Designing a minibinder against a JAB1/MPN/MOV34 metalloenzyme domain-containing protein from Planctomycetota

Target sequence: MIQPIPKPAPVRERDKEAKQVGIVYDDATLVFVHERVLEEILDYSEQDATRELGGFLVGGVYVDSREYVEIAHYVPAVDVKSRAASLTFTHETWAAMTREVQRRYPEDMVVGWHHTHPNFGVFLSGYDLFVHKNFFSEPWQVAMVVDPQRTEFGFFQWRCGEIVDCGFVCVRDGGHGAAEPAECSGDKVD

Starting binder: MTKEEFMEDRKQIIQDLLNIMGKTAEEVREEILDLLDLYLIEHPTEENIENKKQFLESELYKKYFE

Structure prediction before any mutation:
């Protein structure tokens, strides 16, 4: 069980550089996503609306007055060996992505996953719920779903042992030596 | 996970893939089998191995894939 590390939230005294989107629950882990990462995921999701895409959300779990998860990077699932080039994470794909996260971000961890629902809507299917329950079972791990054809996205988190849709905080400029912040573009939460 | 929970999860997965996501029965069968393989590689308990065997022999599997 990973213990959260004390770290000032990326939006300390400067609330105006952060935007809360959707319903944030007081009894669940607070979700932070950097605007550059959110934009990267949305751009990736739009690259191919003819099939389902996905990847890992990378960052850390911390505490500053309350537990929060920080989504600081994204590692897309590359289809190096797939029967139908489908979303389904085979063991080989899973292992390859895990190695890539360790290589690129050795001080971070997988904090969740992302996938697309081209014109299917923003929800967790039975397949997705099974994946989340069995492979992303830490209370701070989240799921992100993007429908690139409907231009909608949302996050899902553990809350009191259930998986629910949730809000998040979009952060400009990452909180460490970042360039001038860009305005958050991810205003919708389903 | 208990056998009952496992079978209900399988049923929900099959129904969502067929009815909401519009996949063919063959596509759903392939995805279910891939997920089971991943699941057992990552969670190789005797209970899970037995749940897979019981699913593949179940009336649920036969109904959708045979």
């Amino acid at each position: 069980m990973i213990q959260p590390i004390p770290k000032p939230a990326p939006v300390r005294e400067r609330d105006k550089e952060a935007k809360q989107v959707g319903i944030v629950y007081d009894d669940a882990t607070l979700v932070f996503v950097h605007e550059r990462v959110l934009e990267e995921i949305l751009d990736y999701s739009e690259q191919d609306a003819t099939r389902e895409l996905g990847g890992f959300l990378v960052g850390g779990v911390y505490v500053d007055s309350r537990e929060y998860v920080e989504i600081a990077h994204y590692v897309p699932a590359v289809d190096v060996k797939s029967r139908a080039a489908s979303l389904t994470f085979t063991h080989e794909t899973w292992a390859a992505m895990t190695r890539e996260v360790q290589r690129r971000y050795p001080e971070d961890m997988v904090v969740g996953w992302h996938h697309t629902h081209p014109n299917f809507g923003v929800f967790l299917s039975g397949y997705d719920l099974f994946v989340h329950k069995n492979f992303f079972s830490e209370p701070w791990q989240v799921a992100m779903v993007v429908d690139p054809q409907r231009t909608e996205f949302g996050f899902f988190q553990w809350r009191c042992g259930e998986i629910v849709d949730c809000g998040f905080v979009c952060v400009r400029d990452g909180g460490h030596g970042a360039a001038e912040p860009a305005e958050c573009s991810g205003d919708k939460v389903d | 996970m208990t056998k009952e929970e496992f079978m209900e999860d399988r049923k929900q997965i099959i129904q969502d893939l067929l009815n909401i996501m519009g996949k063919t029965a063959e596509e759903v069968r392939e995805e279910i089998l891939d997920l089971l393989d991943l699941y057992l590689i990552e969670h190789p308990t005797e209970e899970n191995i037995e749940n897979k065997k019981q699913f593949l022999e179940s009336e649920l599997y036969k109904k959708y894939f045979e």

Every structure and effect described here is computed, and none has been confirmed by experiment.

What happens when the binder takes E30R and L35E together? Both sit in its second helix, where E30 forms a salt bridge with target R83 and L35 rests against target Y127 and F130.

Prediction: The mutant comes out behind the starting design and has no reliable placement on the target. Either mutation could be responsible, since one sets a positive charge beside an arginine and the other pushes a carboxylate against aromatic rings.

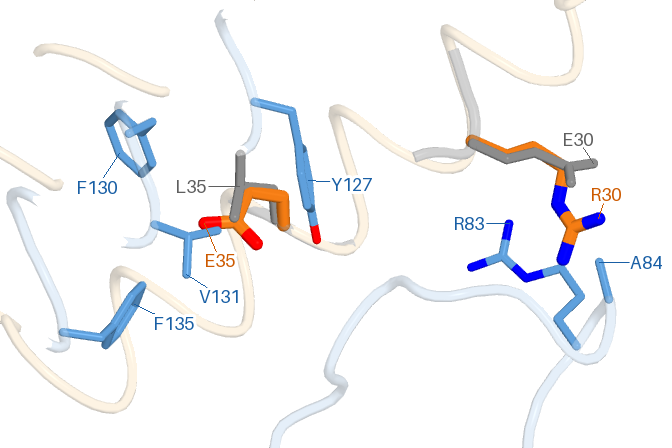
L35E and E30R are overlaid on the earlier pose near target R83, Y127 and F130, with old side chains gray, new ones orange and target residues blue. In every panel, a dashed line is a polar contact in that particular model; the description keeps to bonds found in a majority of the models.

How does the starting design respond to D9N, K23L and I41V? Binder D9, in the first helix, grazes target F130. K23, in the following loop, pairs with target E52, and I41, in the second helix, leans on target H91.

Prediction: It is predicted to bind worse, and its position becomes uncertain. Leucine cannot keep the salt bridge and valine has less reach than isoleucine, but the effects cannot be separated.

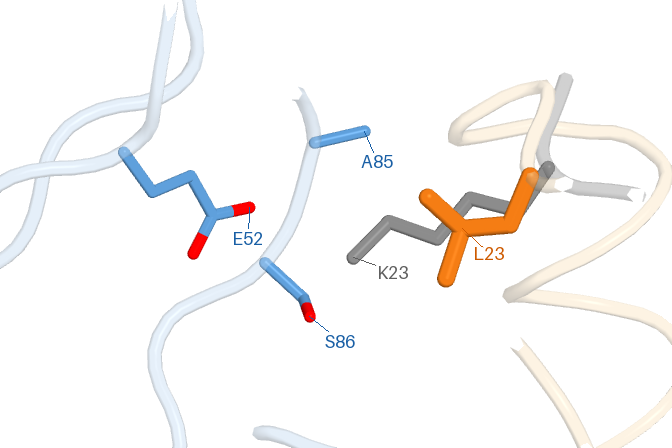
K23L is shown with target E52, A85 and S86.

What about D16E, D34S and L38D? In the binder's first helix, D16 hydrogen-bonds to the backbone of target G126. In the second, D34 pairs with target R83 and touches T88, while L38 lies against target H91, W94 and F135.

Prediction: This mutant falls behind, with no dependable pose. A charge in the aromatic surroundings of position 38 is a plausible cause, though the other mutations may also disturb polar contacts.

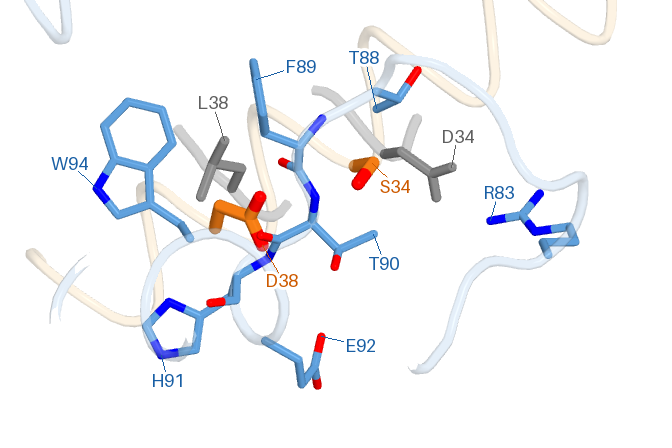
L38D and D34S are overlaid on the earlier pose near target R83, T88, H91 and W94.

What does L35A do by itself? It keeps the position nonpolar while shortening the side chain that meets target Y127 and F130.

Prediction: The modelled binding is worse, and the binder finds no convincing place to sit. Since neither alanine nor the earlier glutamate fares well, this site probably needs a side chain that is both hydrophobic and large enough to reach the rings.

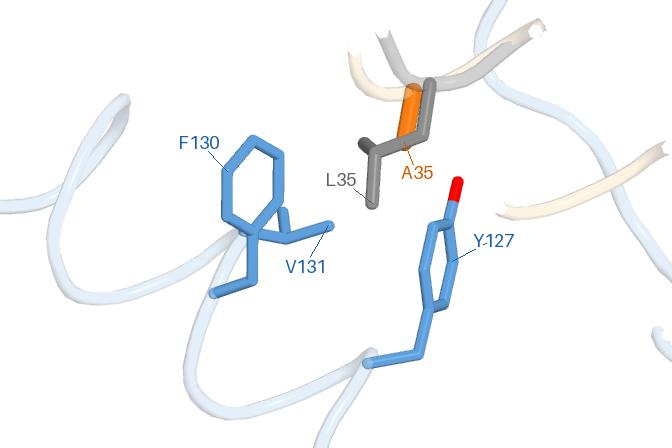
L35A is shown with target Y127, F130 and V131.

What follows from Q12K, in the first helix, where the binder's glutamine only brushes target G126?

Prediction: The mutant comes out far ahead and becomes the running best. K12 settles against target G126, while binder L35 gains contact with target V131 and binder L38 loses touch with target H91. Lysine's long, flexible chain may help seat the helix, but these small shifts do not fully explain so large a gain.

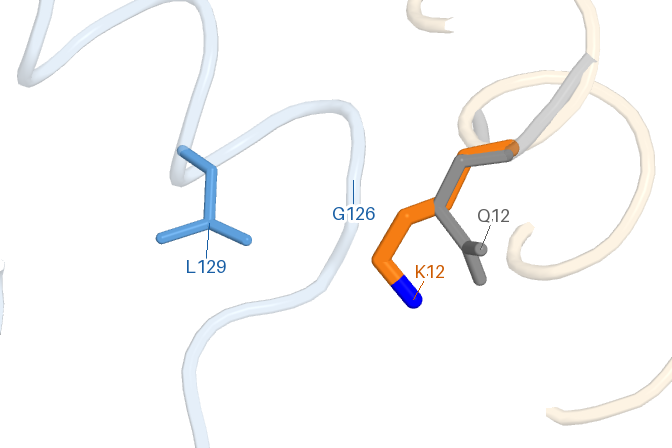
Q12K is shown with target G126 and L129.

With K12 in place, what do D9M, M21Y and D34Y bring? Binder D9 now rests on target F130, and M21, at the end of the first helix, meets target F120. D34 pairs with target R83 and touches T88 and T90.

Prediction: Binding is predicted to be far worse, with no trustworthy pose. Three larger side chains may crowd the interface, and the salt bridge from position 34 is no longer possible. No single mutation can be blamed.

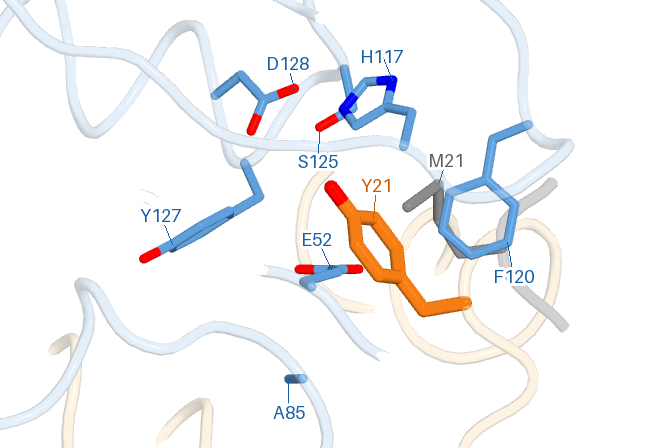
M21Y is shown with target H117, F120, S125 and neighboring residues.

How do I13T and E42P affect the running best? Binder I13, in the first helix, nestles against target G126, Y127 and F130. E42, at the end of the second, touches target F135.

Prediction: The pair lands far behind, and the binding position is unresolved. Threonine brings a hydroxyl to a hydrophobic contact, and proline may distort the end of the helix. Either could account for the loss.

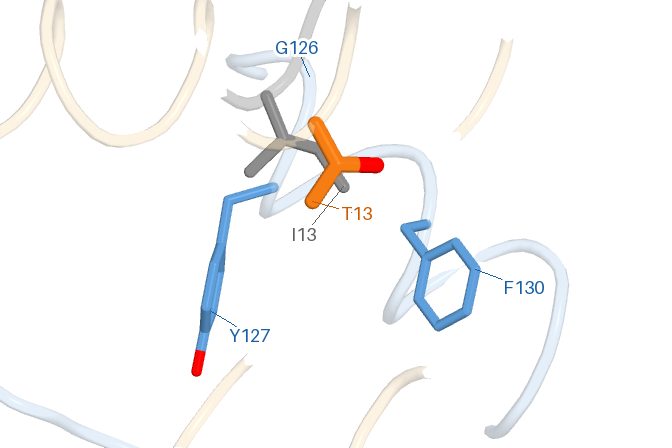
I13T is overlaid on the earlier pose near target G126, Y127 and F130.

What if the mutations are D16L and Y39Q? Binder D16 holds the hydrogen bond to the backbone of target G126, and Y39, in the second helix, lies across target F130, N134 and F135.

Prediction: This mutant is expected to bind far worse, and no clear pose emerges. Leucine's side chain cannot hydrogen-bond and glutamine has no ring to offer, so both helices probably lose an anchor.

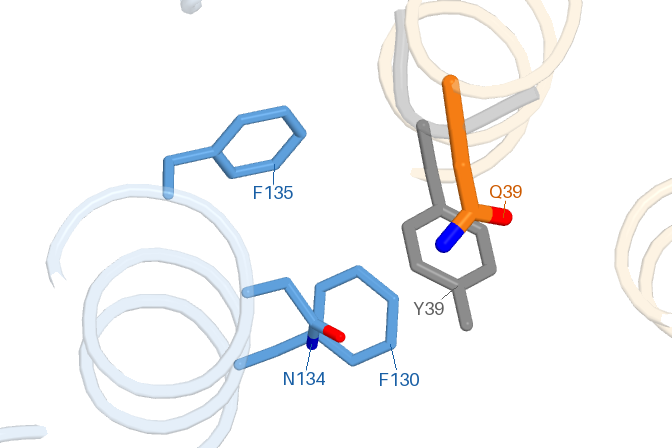
Y39Q is overlaid on the earlier pose near target F130, N134 and F135.

Where do E27V, D34N and L38I, all in the second helix, lead? Binder E27 has no lasting contact with the target, and D34 pairs with target R83. L38 now sits among target F89, W94 and F135.

Prediction: They leave the design far behind the running best, without a settled position. Asparagine gives up a charge, and valine and isoleucine branch close to the backbone, which suits a helix less well. Isoleucine may also fit the aromatic site poorly, though it is not tested alone.

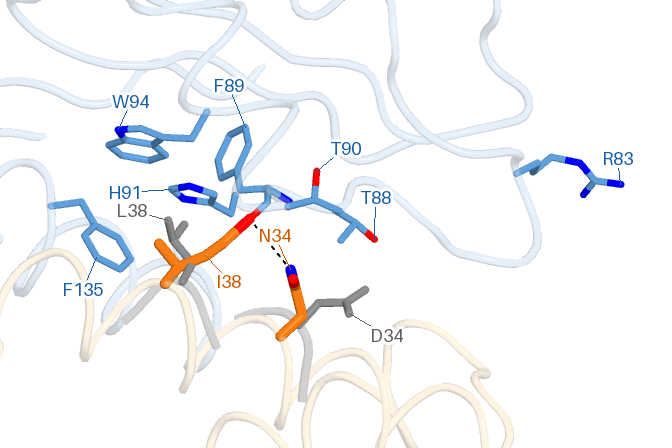
L38I and D34N are shown with target R83, F89, W94, F135 and neighboring residues.

What is the effect of Q15E with M21F? In the binder's first helix, Q15 makes no steady contact with the target, and M21 touches target F120.

Prediction: The mutant comes out ahead, and both mutations pass into the running best. E15 stays clear of the target, while F21 spreads over target H117, F120, F123 and S125. Binder L35 picks up target F89 and F135, although D9 loses target F130 and D34 loses its salt bridge with target R83. A ring filling an aromatic patch is the likelier source of the gain, but E15 may contribute. The earlier tyrosine mutant may have suffered from its hydroxyl or from its companion mutations.

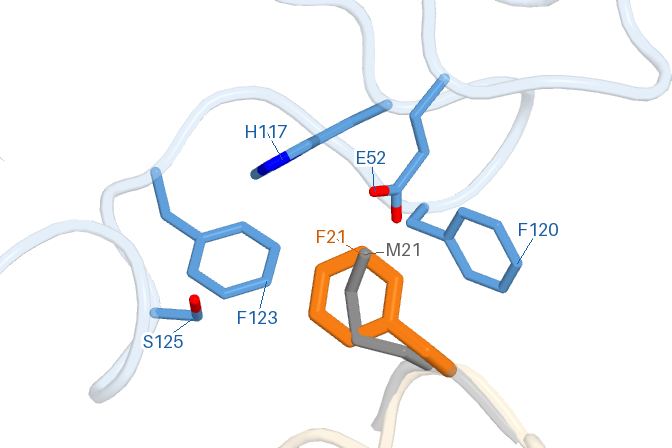
M21F is shown with target H117, F120, F123 and S125.

How does L38T compare, replacing the binder leucine that sits among target F89, W94 and F135?

Prediction: It is predicted to bind worse. T38 hydrogen-bonds to the backbone of target F89 and H91 and touches T90 and F135, but no longer reaches W94. Binder E42 gains a hydrogen bond to target H91 and D9 regains target F130, while L35 loses target F135. The new bonds apparently do not repay the lost hydrophobic packing. Mutants with aspartate or isoleucine here also trail, suggesting that leucine's shape matters too.

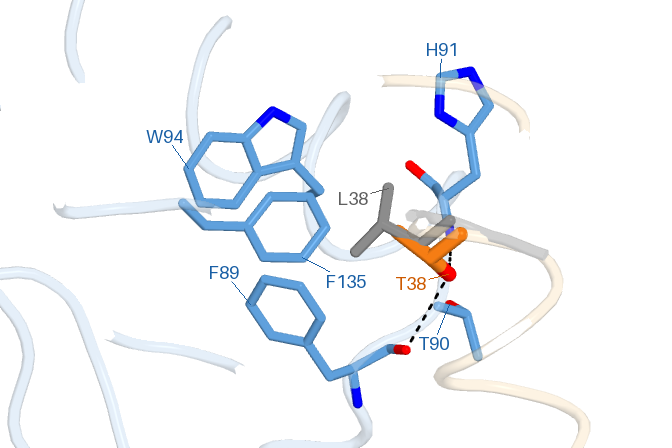
L38T is shown with target F89, T90, H91, W94 and F135.

What comes of combining F21M and E42K? Binder F21 covers target H117, F120, F123 and S125, and E42 rests on target F135.

Prediction: The combination falls behind the running best. M21 keeps target H117 and F120 but loses F123 and S125, while K42 touches target W94 as well as F135. The smaller footprint supports the case for phenylalanine at 21, though the charge reversal at 42 could share the cost.

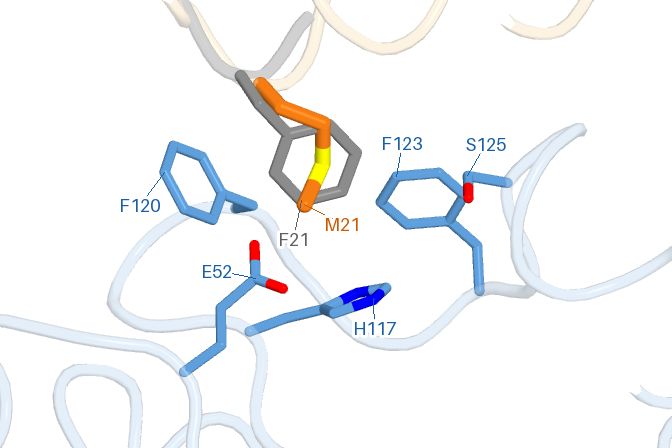
F21M is shown with target H117, F120, F123 and S125.

What does Y39F change, removing only the hydroxyl from the binder ring that lies on target F130, N134 and F135?

Prediction: The mutant comes out behind. F39 keeps the same partners. Elsewhere, binder M1 and D9 gain contact with target F130, and L35 loses target F89 and F135. These shifts give no clear reason for the decline.

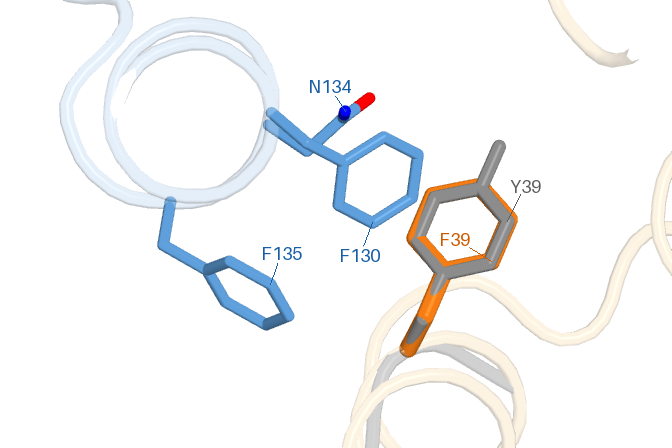
Y39F is shown with target F130, N134 and F135.

And K12R, which keeps the positive charge on the binder side chain lying against target G126?

Prediction: Arginine is predicted to bind worse than lysine, though it still meets target G126. Binder D9 gains target F130, D34 gains target T88 and E31 hydrogen-bonds to target S86, while L35 loses target F89 and F135. Charge alone seems not to explain lysine's advantage over glutamine, and its slimmer tip may matter.

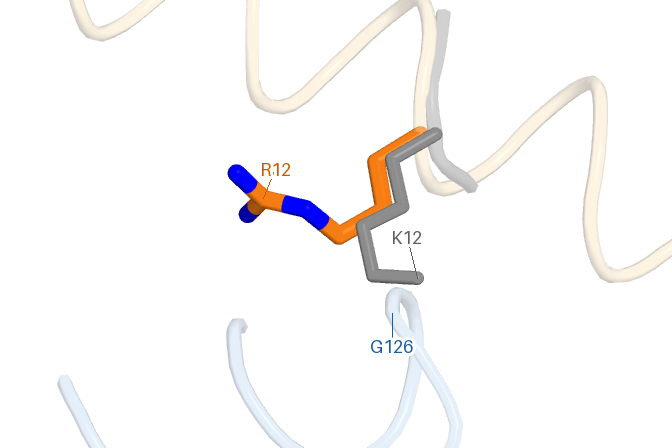
K12R is shown with target G126.

What happens when R10L, Y39F and K52F arrive together? Binder R10, in the first helix, touches target F130, and Y39 lies on target F130, N134 and F135. K52, in the third helix, has no steady contact with the target.

Prediction: This mutant moves ahead and becomes the running best, with all three mutations kept. F39 retains the tyrosine's partners, and neither L10 nor F52 holds a steady target contact. Binder D9 gains target F130, while L35 loses target F89, V131 and F135. The contacts do not explain the gain. Because Y39F alone falls behind, the benefit probably depends on L10, F52 or both, perhaps through packing within the binder.

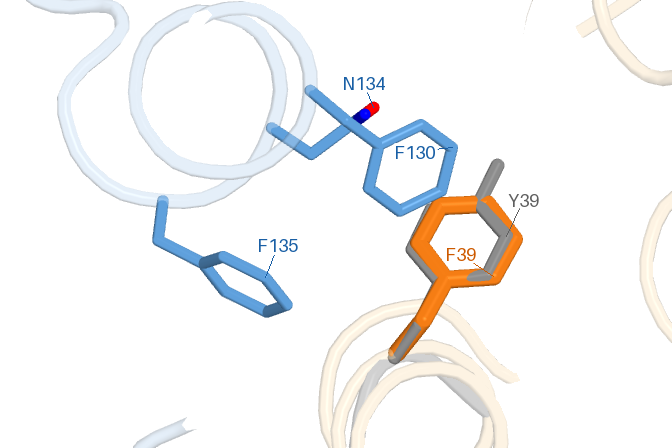
Y39F is shown beside target F130, N134 and F135.

What does D16T do to this design, in which the binder's aspartate hydrogen-bonds to the backbone of target G126?

Prediction: The mutant drops far behind. T16 only skims target S125 and G126, the hydrogen bond is gone, and binder I20 loses target F123. Mutants carrying glutamate or leucine here also trail, which suggests that both the reach and the carboxylate of aspartate help position the first helix.

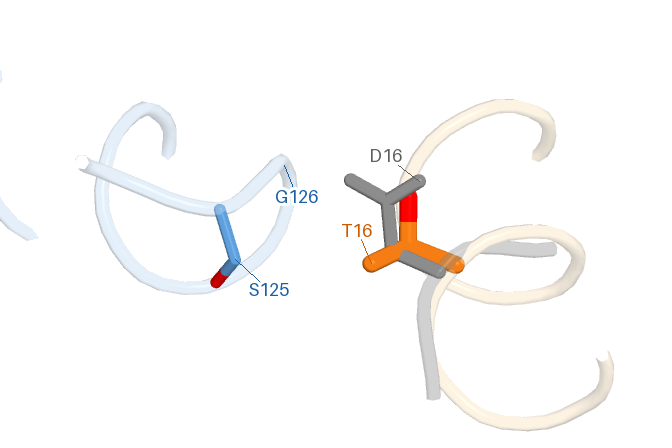
D16T is shown with target S125 and G126.

The best design overall carries R10L, Q12K, Q15E, M21F, Y39F and K52F. It has a confidently modelled interface and is predicted to bind far better than the starting design.

Final binder: MTKEEFMEDLKKIIEDLLNIFGKTAEEVREEILDLLDLFLIEHPTEENIENFKQFLESELYKKYFE

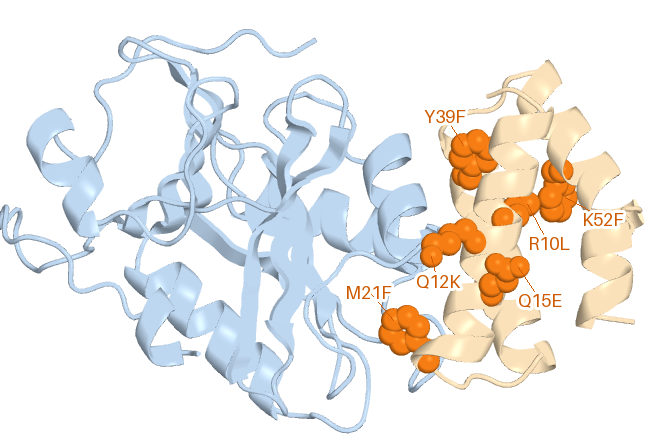
The final complex is shown with the target pale blue, the binder pale orange and side chains that differ from the start as orange spheres.

For this target, the predictions favor a binder that lays hydrophobic side chains over its aromatic surface. Binder I13 and L35 cover target Y127 and F130, and L38 fits among target F89, W94 and F135. A ring at binder position 39 spans target F130, N134 and F135, with phenylalanine coming out ahead only alongside L10 and F52. Binder F21 covers the patch formed by target H117, F120, F123 and S125, with I20 beside it on target F123. Binder I41 and E42 extend the interface to target H91 and F135.

Among the polar positions, the clearest preference is for binder D16, bonded to the backbone of target G126. Lysine is favored at binder position 12, although it is not among the final design's main contacts. That design also has salt bridges from binder K23 to target E52 and from binder D9 to target K133, and a hydrogen bond from binder H43 to the backbone of target N134.

The predictions argue against shrinking L35, making L38 polar or replacing D16, and more tentatively against charges at 35 and 38 or proline at 42. They also caution against assuming that a similar residue, or an extra hydrogen bond, will serve as well as a side chain that already fits.